# Tuning a minibinder against a UspA domain, round by round

The target was a UspA (universal stress protein A) domain-containing protein from Actinomycetes, possibly one domain of a longer chain. Its binding site comprised an exposed β-strand, a neighbouring helix and the surrounding loops.

Target sequence: MKQWRTIVVGVDGSPGSRKALAWAAAEAATHGTELIVLNVWEHTLLPPAGSVSVSERYVPEQSQRTADELLQVIKEELGEQPAVLVQPVVKQGRPAKVLIEESADADLLVVGERGHGGFAGLVLGSVSQHVSAYAKCAVVVVR

Starting minibinder, 72 residues: SEDERYALAGLERLPGGWVRAAVFDRETGTYEIYPFLERRRPPEIRRIIRRVLAGEATEEERKELVRYLRRR

The predicted pose of the binder on its target:
């Protein structure tokens, strides 16, 4: 069955992820589904010892800047008011782990191919490799 | 429960009819950020958004918005 109710695409702003976004948006439009556009940023900037404790009213500025950047990528690739219903989401965590967790509640997970290294045609993105091995739903890697 | 784990940590209006919501995950100590076009959302959600922005929303309305943002 190829009827998708929930499509998640992982986007980090790279050219490969932008291709993945465009592909996923076309697929979501075909199925009349909401497209969840997920960016995962790794939490590497913990508050220093003695800084303000994390609370319900404190939102890290970097997370908000990342959300604004994600919106810009979506506008550039899909337009100011895309026909498909888009829900951008920024989550903190390890990218592969978060994407695999999200796949448990999705019908399709779309990710871009990591850029090619110095080798001809050999591309091994650790995120796409882990997602392909452990996701709880169908995975499309867009080249 | 989901209602006790996640809290609405912020909501702000952005240019172009966008809204940005922040949801705090009490278990991991991390945030989920949800920017979205307000006009594309169900009428009851749009109403809750307006009430949150006006400082008039009840705790139950804030919980409903979080549940909506996190549903899949």
């Amino acid at each position: 069955m190829k009827q998708w109710r929930t499509i998640v695409v992982g986007v980090d702003g790279s050219p490969g992820s932008r291709k993945a976004l465009a592909w996923a948006a076309a697929e979501a439009a075909t199925h009349g589904t909401e497209l969840i556009v997920l960016n995962v940023w790794e939490h590497t900037l913990l508050p220093p010892a003695g800084s303000v404790s994390v609370s319900e009213r404190y939102v890290p500025e970097q997370s908000q800047r990342t959300a604004d950047e994600l919106l810009q990528v979506i506008k550039e690739e899909l337009g100011e008011q895309p026909a498909v219903l888009v829900q951008p989401v920024v989550k903190q965590g390890r990218p592969a782990k978060v994407l695999i967790e999200e796949s448990a509640d999705a019908d399709l997970l779309v990710v871009g191919e990591r850029g090619h290294g110095g080798f001809a045609g050999l591309v091994l993105g650790s995120v796409s490799q882990h997602v392909s091995a452990y996701a709880k739903c169908a995975v499309v890697v867009v080249r | 429960s989901e209602d006790e784990r996640y809290a609405l940590a912020g909501l702000e209006r952005l240019p172009g009819g966008w809204v940005r919501a922040a949801v705090f995950d009490r278990e991991t100590g991390t945030y989920e950020i949800y920017p979205f076009l307000e006009r594309r959302r169900p009428p009851e959600i749009r109403r809750i958004i307006r009430r949150v922005l006006a400082g008039e929303a009840t705790e139950e309305e804030r919980k409903e918005l979080v549940r909506y943002l996190r549903r899949r």

All structures and changes in binding were computed from predicted interfaces, and none was measured. Each round mutated the best design so far, called the parent, and was compared with it. Mutations always refer to the binder.

## Round 1: R40V

Binder Arg40, in a loop, hydrogen-bonded to the backbone of target Pro82 and Ala83 and rested against Leu85. With valine there, predicted affinity was lower, and the parent was kept. The variant could not be placed reliably, but valine's inability to form side-chain hydrogen bonds was a likely cause.

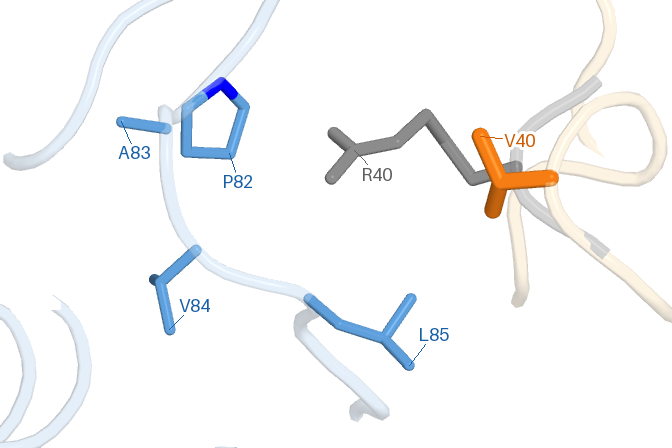
R40V, with the old side chain in gray, the new one in orange and target Pro82, Ala83, Val84 and Leu85 in blue. In every panel, a dashed line is a polar contact in that particular model; the text counts only contacts that most of the models share.

## Round 2: F36Y and L37F

On the binder's third strand, Phe36 only grazed target Gln87, and Leu37 brushed target Glu80. Adding a hydroxyl to the first and making the second aromatic was predicted to destabilize the complex. No dependable structure emerged, and such faint original contacts did not explain the loss.

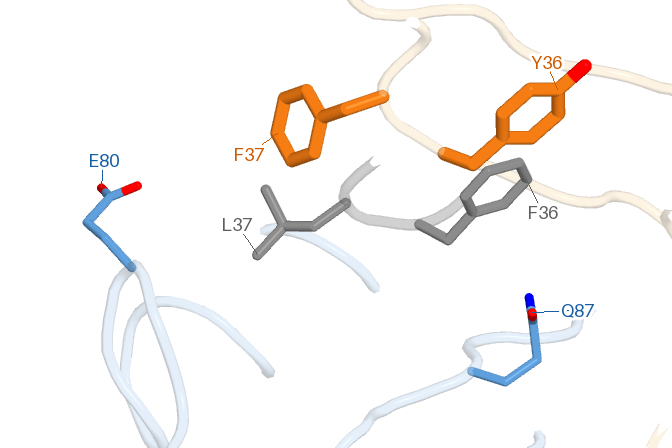
F36Y and L37F near target Glu80 and Gln87.

## Round 3: P35R

Binder Pro35, also on the third strand, lay against target Leu71 and Pro88 and made a backbone hydrogen bond to Gln87. The arginine variant was expected to be a far weaker binder and was dropped. Its placement was uncertain, though a long, charged side chain was probably a poor match for this nonpolar patch.

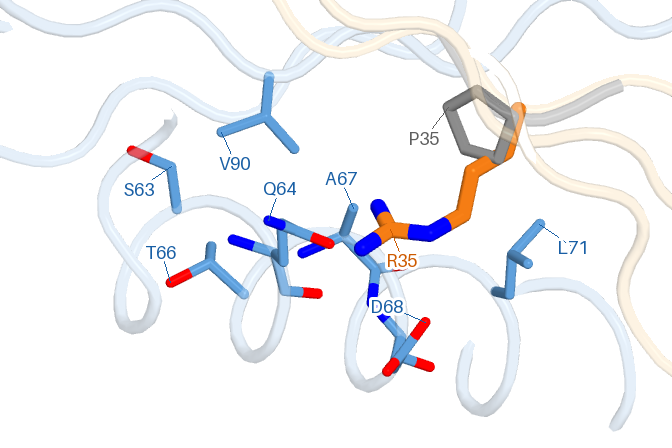
P35R laid onto the parent's pose, near target Gln64, Ala67, Asp68, Leu71 and Val90.

## Round 4: R41I

The binder's loop residue Arg41 formed a salt bridge with target Glu34, leaned on Leu85 and hydrogen-bonded to the backbone of Val86. Isoleucine in its place underperformed in silico. No trustworthy geometry was obtained. Isoleucine might still have touched Leu85, but losing both polar interactions plausibly outweighed that.

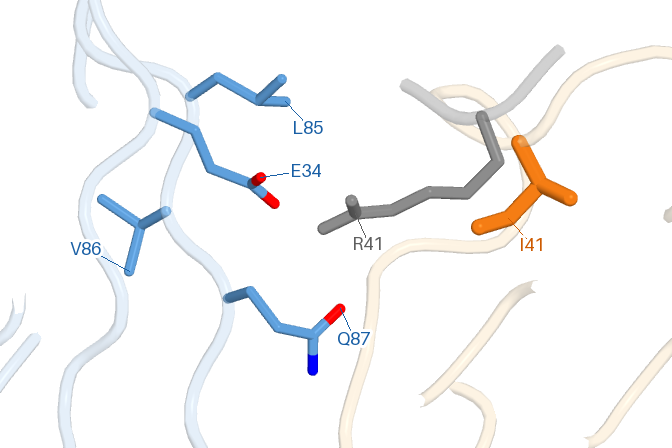
R41I beside target Glu34, Leu85, Val86 and Gln87.

## Round 5: R40W

Tryptophan replaced binder Arg40, the residue that reached the backbone of target Pro82 and Ala83 and lay along Leu85. Predicted affinity was lower, and the binding mode was unresolved. Since a large aromatic had now fallen short as well as a small aliphatic, the target loop seemed to prefer arginine's flexible reach and multiple hydrogen-bond donors to hydrophobic surface.

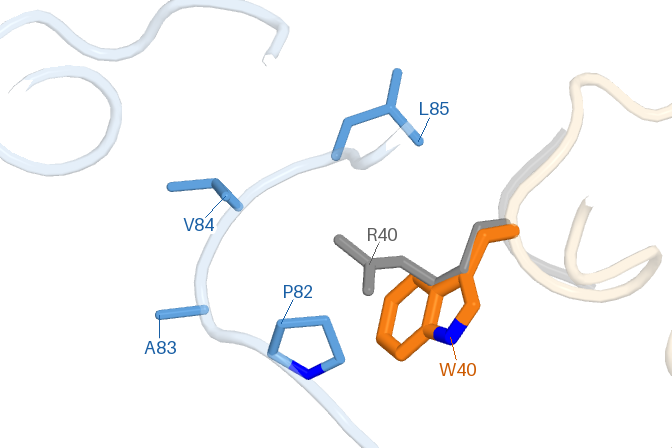
R40W beside target Pro82, Ala83, Val84 and Leu85.

## Round 6: W18H and Y34M

Binder Trp18, on the second strand, covered target Leu71, while binder Tyr34, on the third, contacted target Gln87 and Val89. Changing them to histidine and methionine was predicted to destabilize the complex severely. The new contacts could not be established. Both mutations reduced aromatic surface over nonpolar residues, and either could have been responsible.

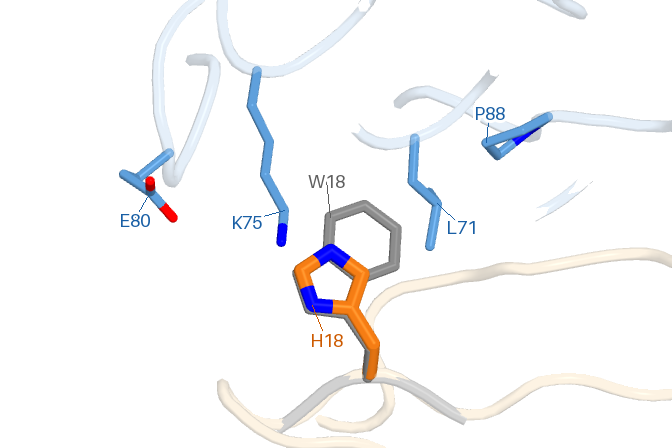
W18H laid onto the parent's pose, near target Leu71, Lys75, Glu80 and Pro88.

## Round 7: A22L and R72I

Binder Ala22, on the second strand, sat against target Val59, and the binder's C-terminal Arg72 touched target Thr6, Ile36 and Asp105. With leucine and isoleucine in these places, predicted affinity was far lower. No reliable arrangement was found. Leucine may have crowded Val59, or isoleucine may have suited the partly acidic surface poorly, but the pair did not separate these possibilities.

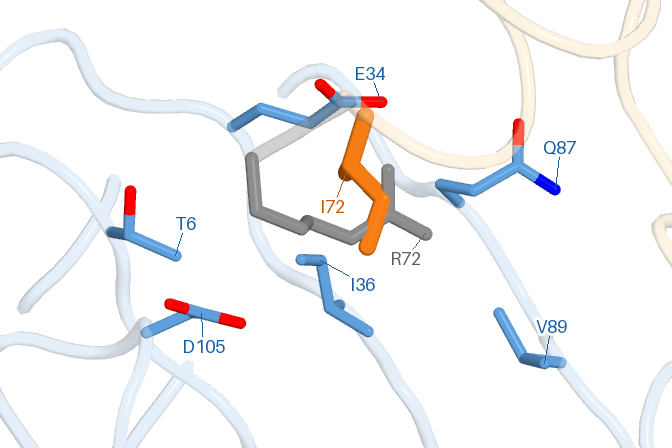
R72I laid onto the parent's pose, near target Thr6, Glu34, Ile36 and Asp105.

## Round 8: E12W

Binder Glu12, on the first strand, made only glancing contact with target Gln64. The tryptophan variant underperformed badly in silico, so the starting design remained the parent. The complex could not be modelled with confidence, and the old contact was too slight to account for the result.

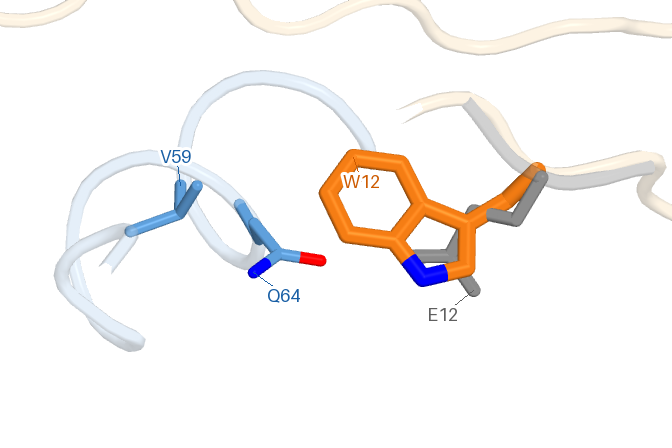
E12W laid onto the parent's pose, near target Val59 and Gln64.

## Round 9: P35L

Leucine replaced binder Pro35, which touched target Leu71 and Pro88 and bonded through its backbone to Gln87. The mutation was predicted to stabilize the complex greatly, and the variant became the parent.

Leu35 kept both nonpolar contacts, reached target Ala67 and formed a backbone-to-backbone hydrogen bond with Pro88. Binder Gly16 gained a backbone hydrogen bond to target Gln81, while binder Tyr34 lost contact with target Gln87 and binder Arg41 lost its bond to target Val86. Unlike proline, leucine has a backbone NH available for strand pairing. Arginine has one too, so the gain probably also required a nonpolar side chain that fitted between the target's helix and strand.

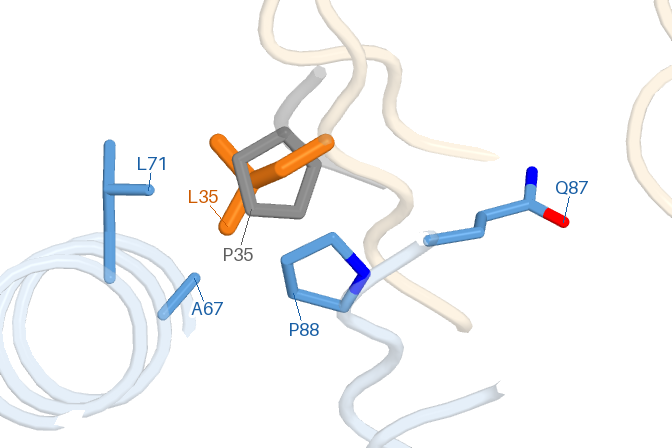
P35L among target Ala67, Leu71, Gln87 and Pro88.

## Round 10: L14M and R72N

Binder Leu14, on the first strand, skimmed target Asp68 and Leu71. In this parent, binder Arg72 rested on target Ile36 and formed a salt bridge with Glu102. The variant with methionine and asparagine was expected to be a much weaker binder and was set aside.

Met14 remained peripheral, and Asn72 only brushed target Glu34, Ile36 and Gln87. Hydrogen bonds from binder Gly16 and Arg39 to target Gln81, and from binder Arg40 to target Pro82, also disappeared. The lost salt bridge likely contributed, although neither mutation was tested alone.

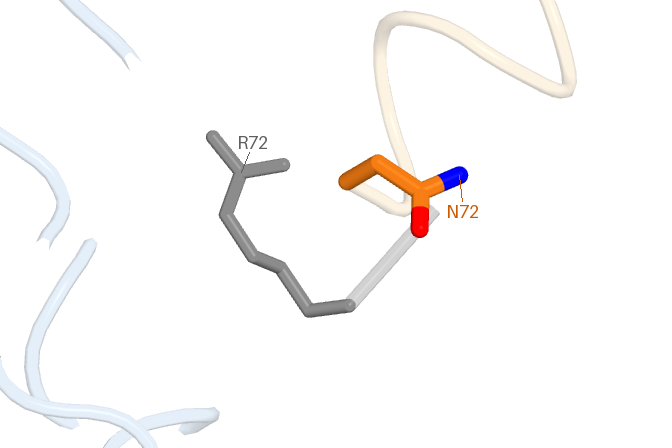
R72N, with the parent laid onto the new pose and no target residue near enough to draw.

## Round 11: R72F

Phenylalanine replaced binder Arg72, the partner of target Ile36 and Glu102. Predicted affinity was lower. Phe72 still lay against Ile36 but could not form the salt bridge, suggesting that the positive charge mattered beyond packing alone.

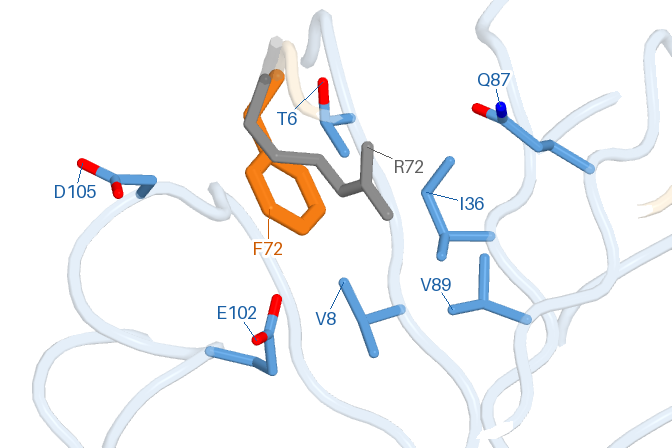
R72F near target Thr6, Ile36, Val89, Glu102 and Asp105.

## Round 12: T30N and I33R

On the third strand, binder Thr30 contacted target Gln92. Binder Ile33 fitted against target Ser63 and Ala67 and paired its backbone with that of Val90. Introducing asparagine and arginine was predicted to destabilize the complex strongly, and left no credible binding geometry. Burying a charge against the helix was a plausible cause, though this round could not apportion the effect.

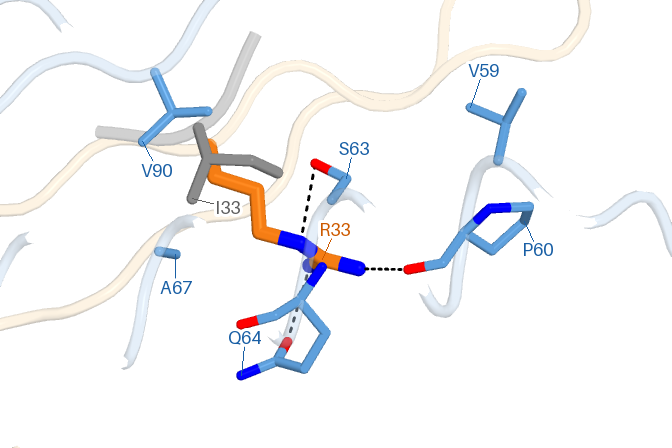
I33R among target Val59, Pro60, Ser63, Ala67 and Val90.

## Round 13: Y31F

Binder Tyr31, on the third strand, lay over target Val59 and Pro60 and hydrogen-bonded to the backbone of Ser55 and Tyr58. Removing its hydroxyl gave a variant that outperformed the parent in silico, and Y31F was carried forward with P35L.

Phe31 nestled against target Glu56, Tyr58, Val59 and Pro60. Elsewhere, binder Trp18 gained contact with target Val86, and binder Arg41 recovered its hydrogen bond to that residue's backbone. A hydroxyl must shed water to enter an interface, and here its hydrogen bonds may not have repaid that cost.

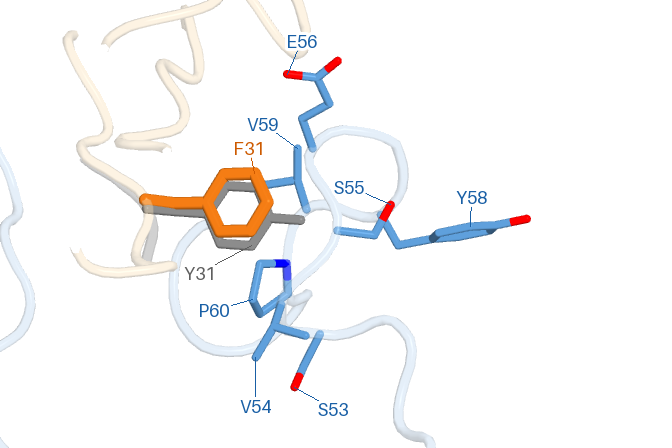
Y31F against target Ser55, Glu56, Tyr58, Val59 and Pro60.

## Round 14: F31L and I33F

Binder Phe31 touched target Glu56, Tyr58, Val59 and Pro60, while binder Ile33 met target Ser63, Ala67 and Val90, also its backbone partner. With leucine at 31 and phenylalanine at 33, predicted affinity was far lower. The resulting structure was too uncertain to interpret. Leucine may have covered the loop less well, or phenylalanine may have overfilled the space beside the helix.

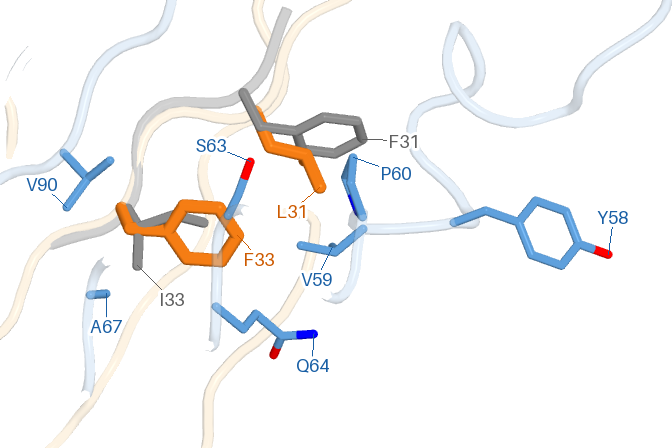
F31L and I33F laid onto the parent's pose, near target Tyr58, Val59, Pro60, Ser63, Ala67 and Val90.

## Round 15: R40S

Serine replaced binder Arg40, which still bonded to the backbone of target Pro82 and Ala83 and touched Leu85. The variant was expected to be a weaker binder.

Ser40 scarcely reached Leu85. Binder Gly16 and Leu37 also lost their contacts with target Gln81, as did binder Trp18 with target Val86. Together with the valine and tryptophan results, this suggested that the position needed both length and hydrogen-bond donors.

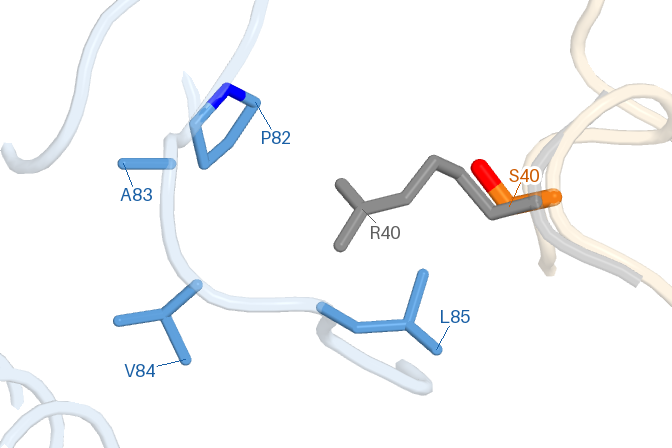
R40S beside target Pro82, Ala83, Val84 and Leu85.

## Round 16: F24S and F31L

Two binder rings shared one target loop: Phe24, on the second strand, covered Val54, Ser55 and Glu56, and Phe31 covered Glu56, Tyr58, Val59 and Pro60. The variant with serine and leucine underperformed by a wide margin in silico and could not be positioned reliably. Reduced coverage of the loop was a likely reason. F31L had now appeared in two poor pairs, but its own effect remained unknown.

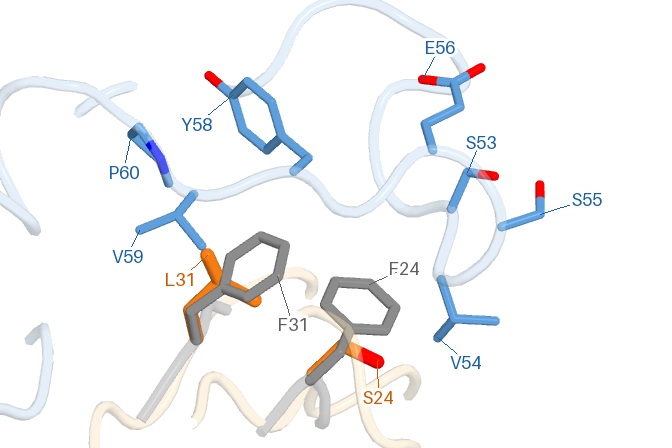
F24S and F31L against target Val54, Ser55, Glu56, Tyr58, Val59 and Pro60.

## Round 17: R20L

Binder Arg20, on the second strand, lay along target Gln64, hydrogen-bonded to it and formed a salt bridge with Asp68. Leucine there was predicted to destabilize the complex greatly, and the parent stayed.

The binder shifted, with Leu20 settling against target Val59 and Ser63. Binder Leu14, Phe31 and Leu35 gained contacts with target Gln64, Gln92 and Gln87, respectively, while binder Gly16, Trp18 and Ala22 lost theirs with target Gln81, Val86 and Val59. Arginine's polar links to the helix probably helped hold the whole binder in position.

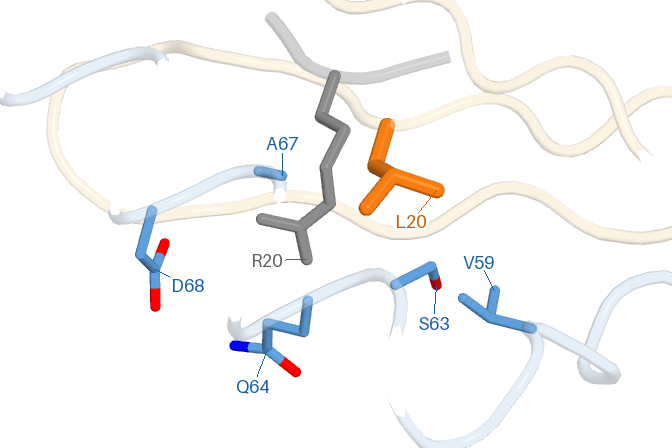
R20L near target Val59, Ser63, Gln64, Ala67 and Asp68.

## Round 18: T30N and I49V

Binder Thr30 touched target Gln92, whereas Ile49, in the binder's first helix, had no consistent contact with the target. With asparagine and valine in these places, predicted affinity was higher, and both mutations were kept.

Asn30 still touched Gln92, and Val49 made no lasting target contact, so the contacts did not explain the gain and neither mutation could be credited alone. The tolerance of T30N here did point toward I33R as the main problem in round 12.

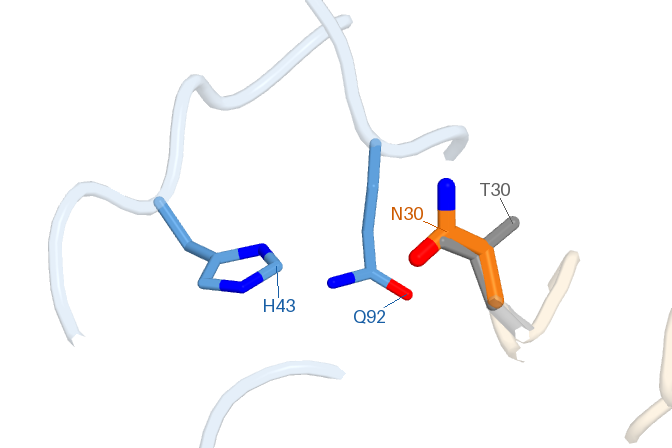
T30N near target His43 and Gln92.

## The final design

The best design came from round 18 and carried T30N, Y31F, P35L and I49V. It was expected to be a far stronger binder than the start, and its interface was predicted with confidence.

Final sequence: SEDERYALAGLERLPGGWVRAAVFDRETGNFEIYLFLERRRPPEIRRIVRRVLAGEATEEERKELVRYLRRR

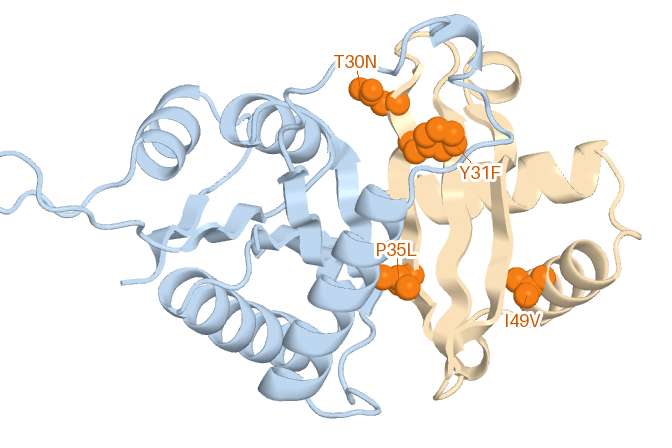
The final complex, with the target in pale blue, the binder in pale orange and the T30N, Y31F, P35L and I49V side chains as orange spheres.

## What this target wants from a binder

The predictions favored a binder strand paired with the backbone of target Pro88 and Val90, carrying aliphatic side chains toward the target helix: Ile33 against Ser63 and Ala67, and Leu35 against Ala67 and Leu71. Leucine far surpassed proline and arginine at 35. At binder position 31, phenylalanine was preferred to tyrosine over target Val59 and Pro60. Binder Trp18, Ala22, Phe24 and Tyr34 completed this largely nonpolar surface, although they, like Ile33, were changed only in pairs.

Around that core, the predictions favored binder arginines: Arg20 for target Gln64 and Asp68, Arg40 for the backbone of Pro82 and Ala83, Arg41 for Glu34, and Arg72 for Glu102. They argued against trading these for hydrophobic or short polar residues, and against tryptophan at binder position 12. On the weaker evidence of paired mutations, they also discouraged shrinking the interface aromatics or adding charge or bulk at position 33.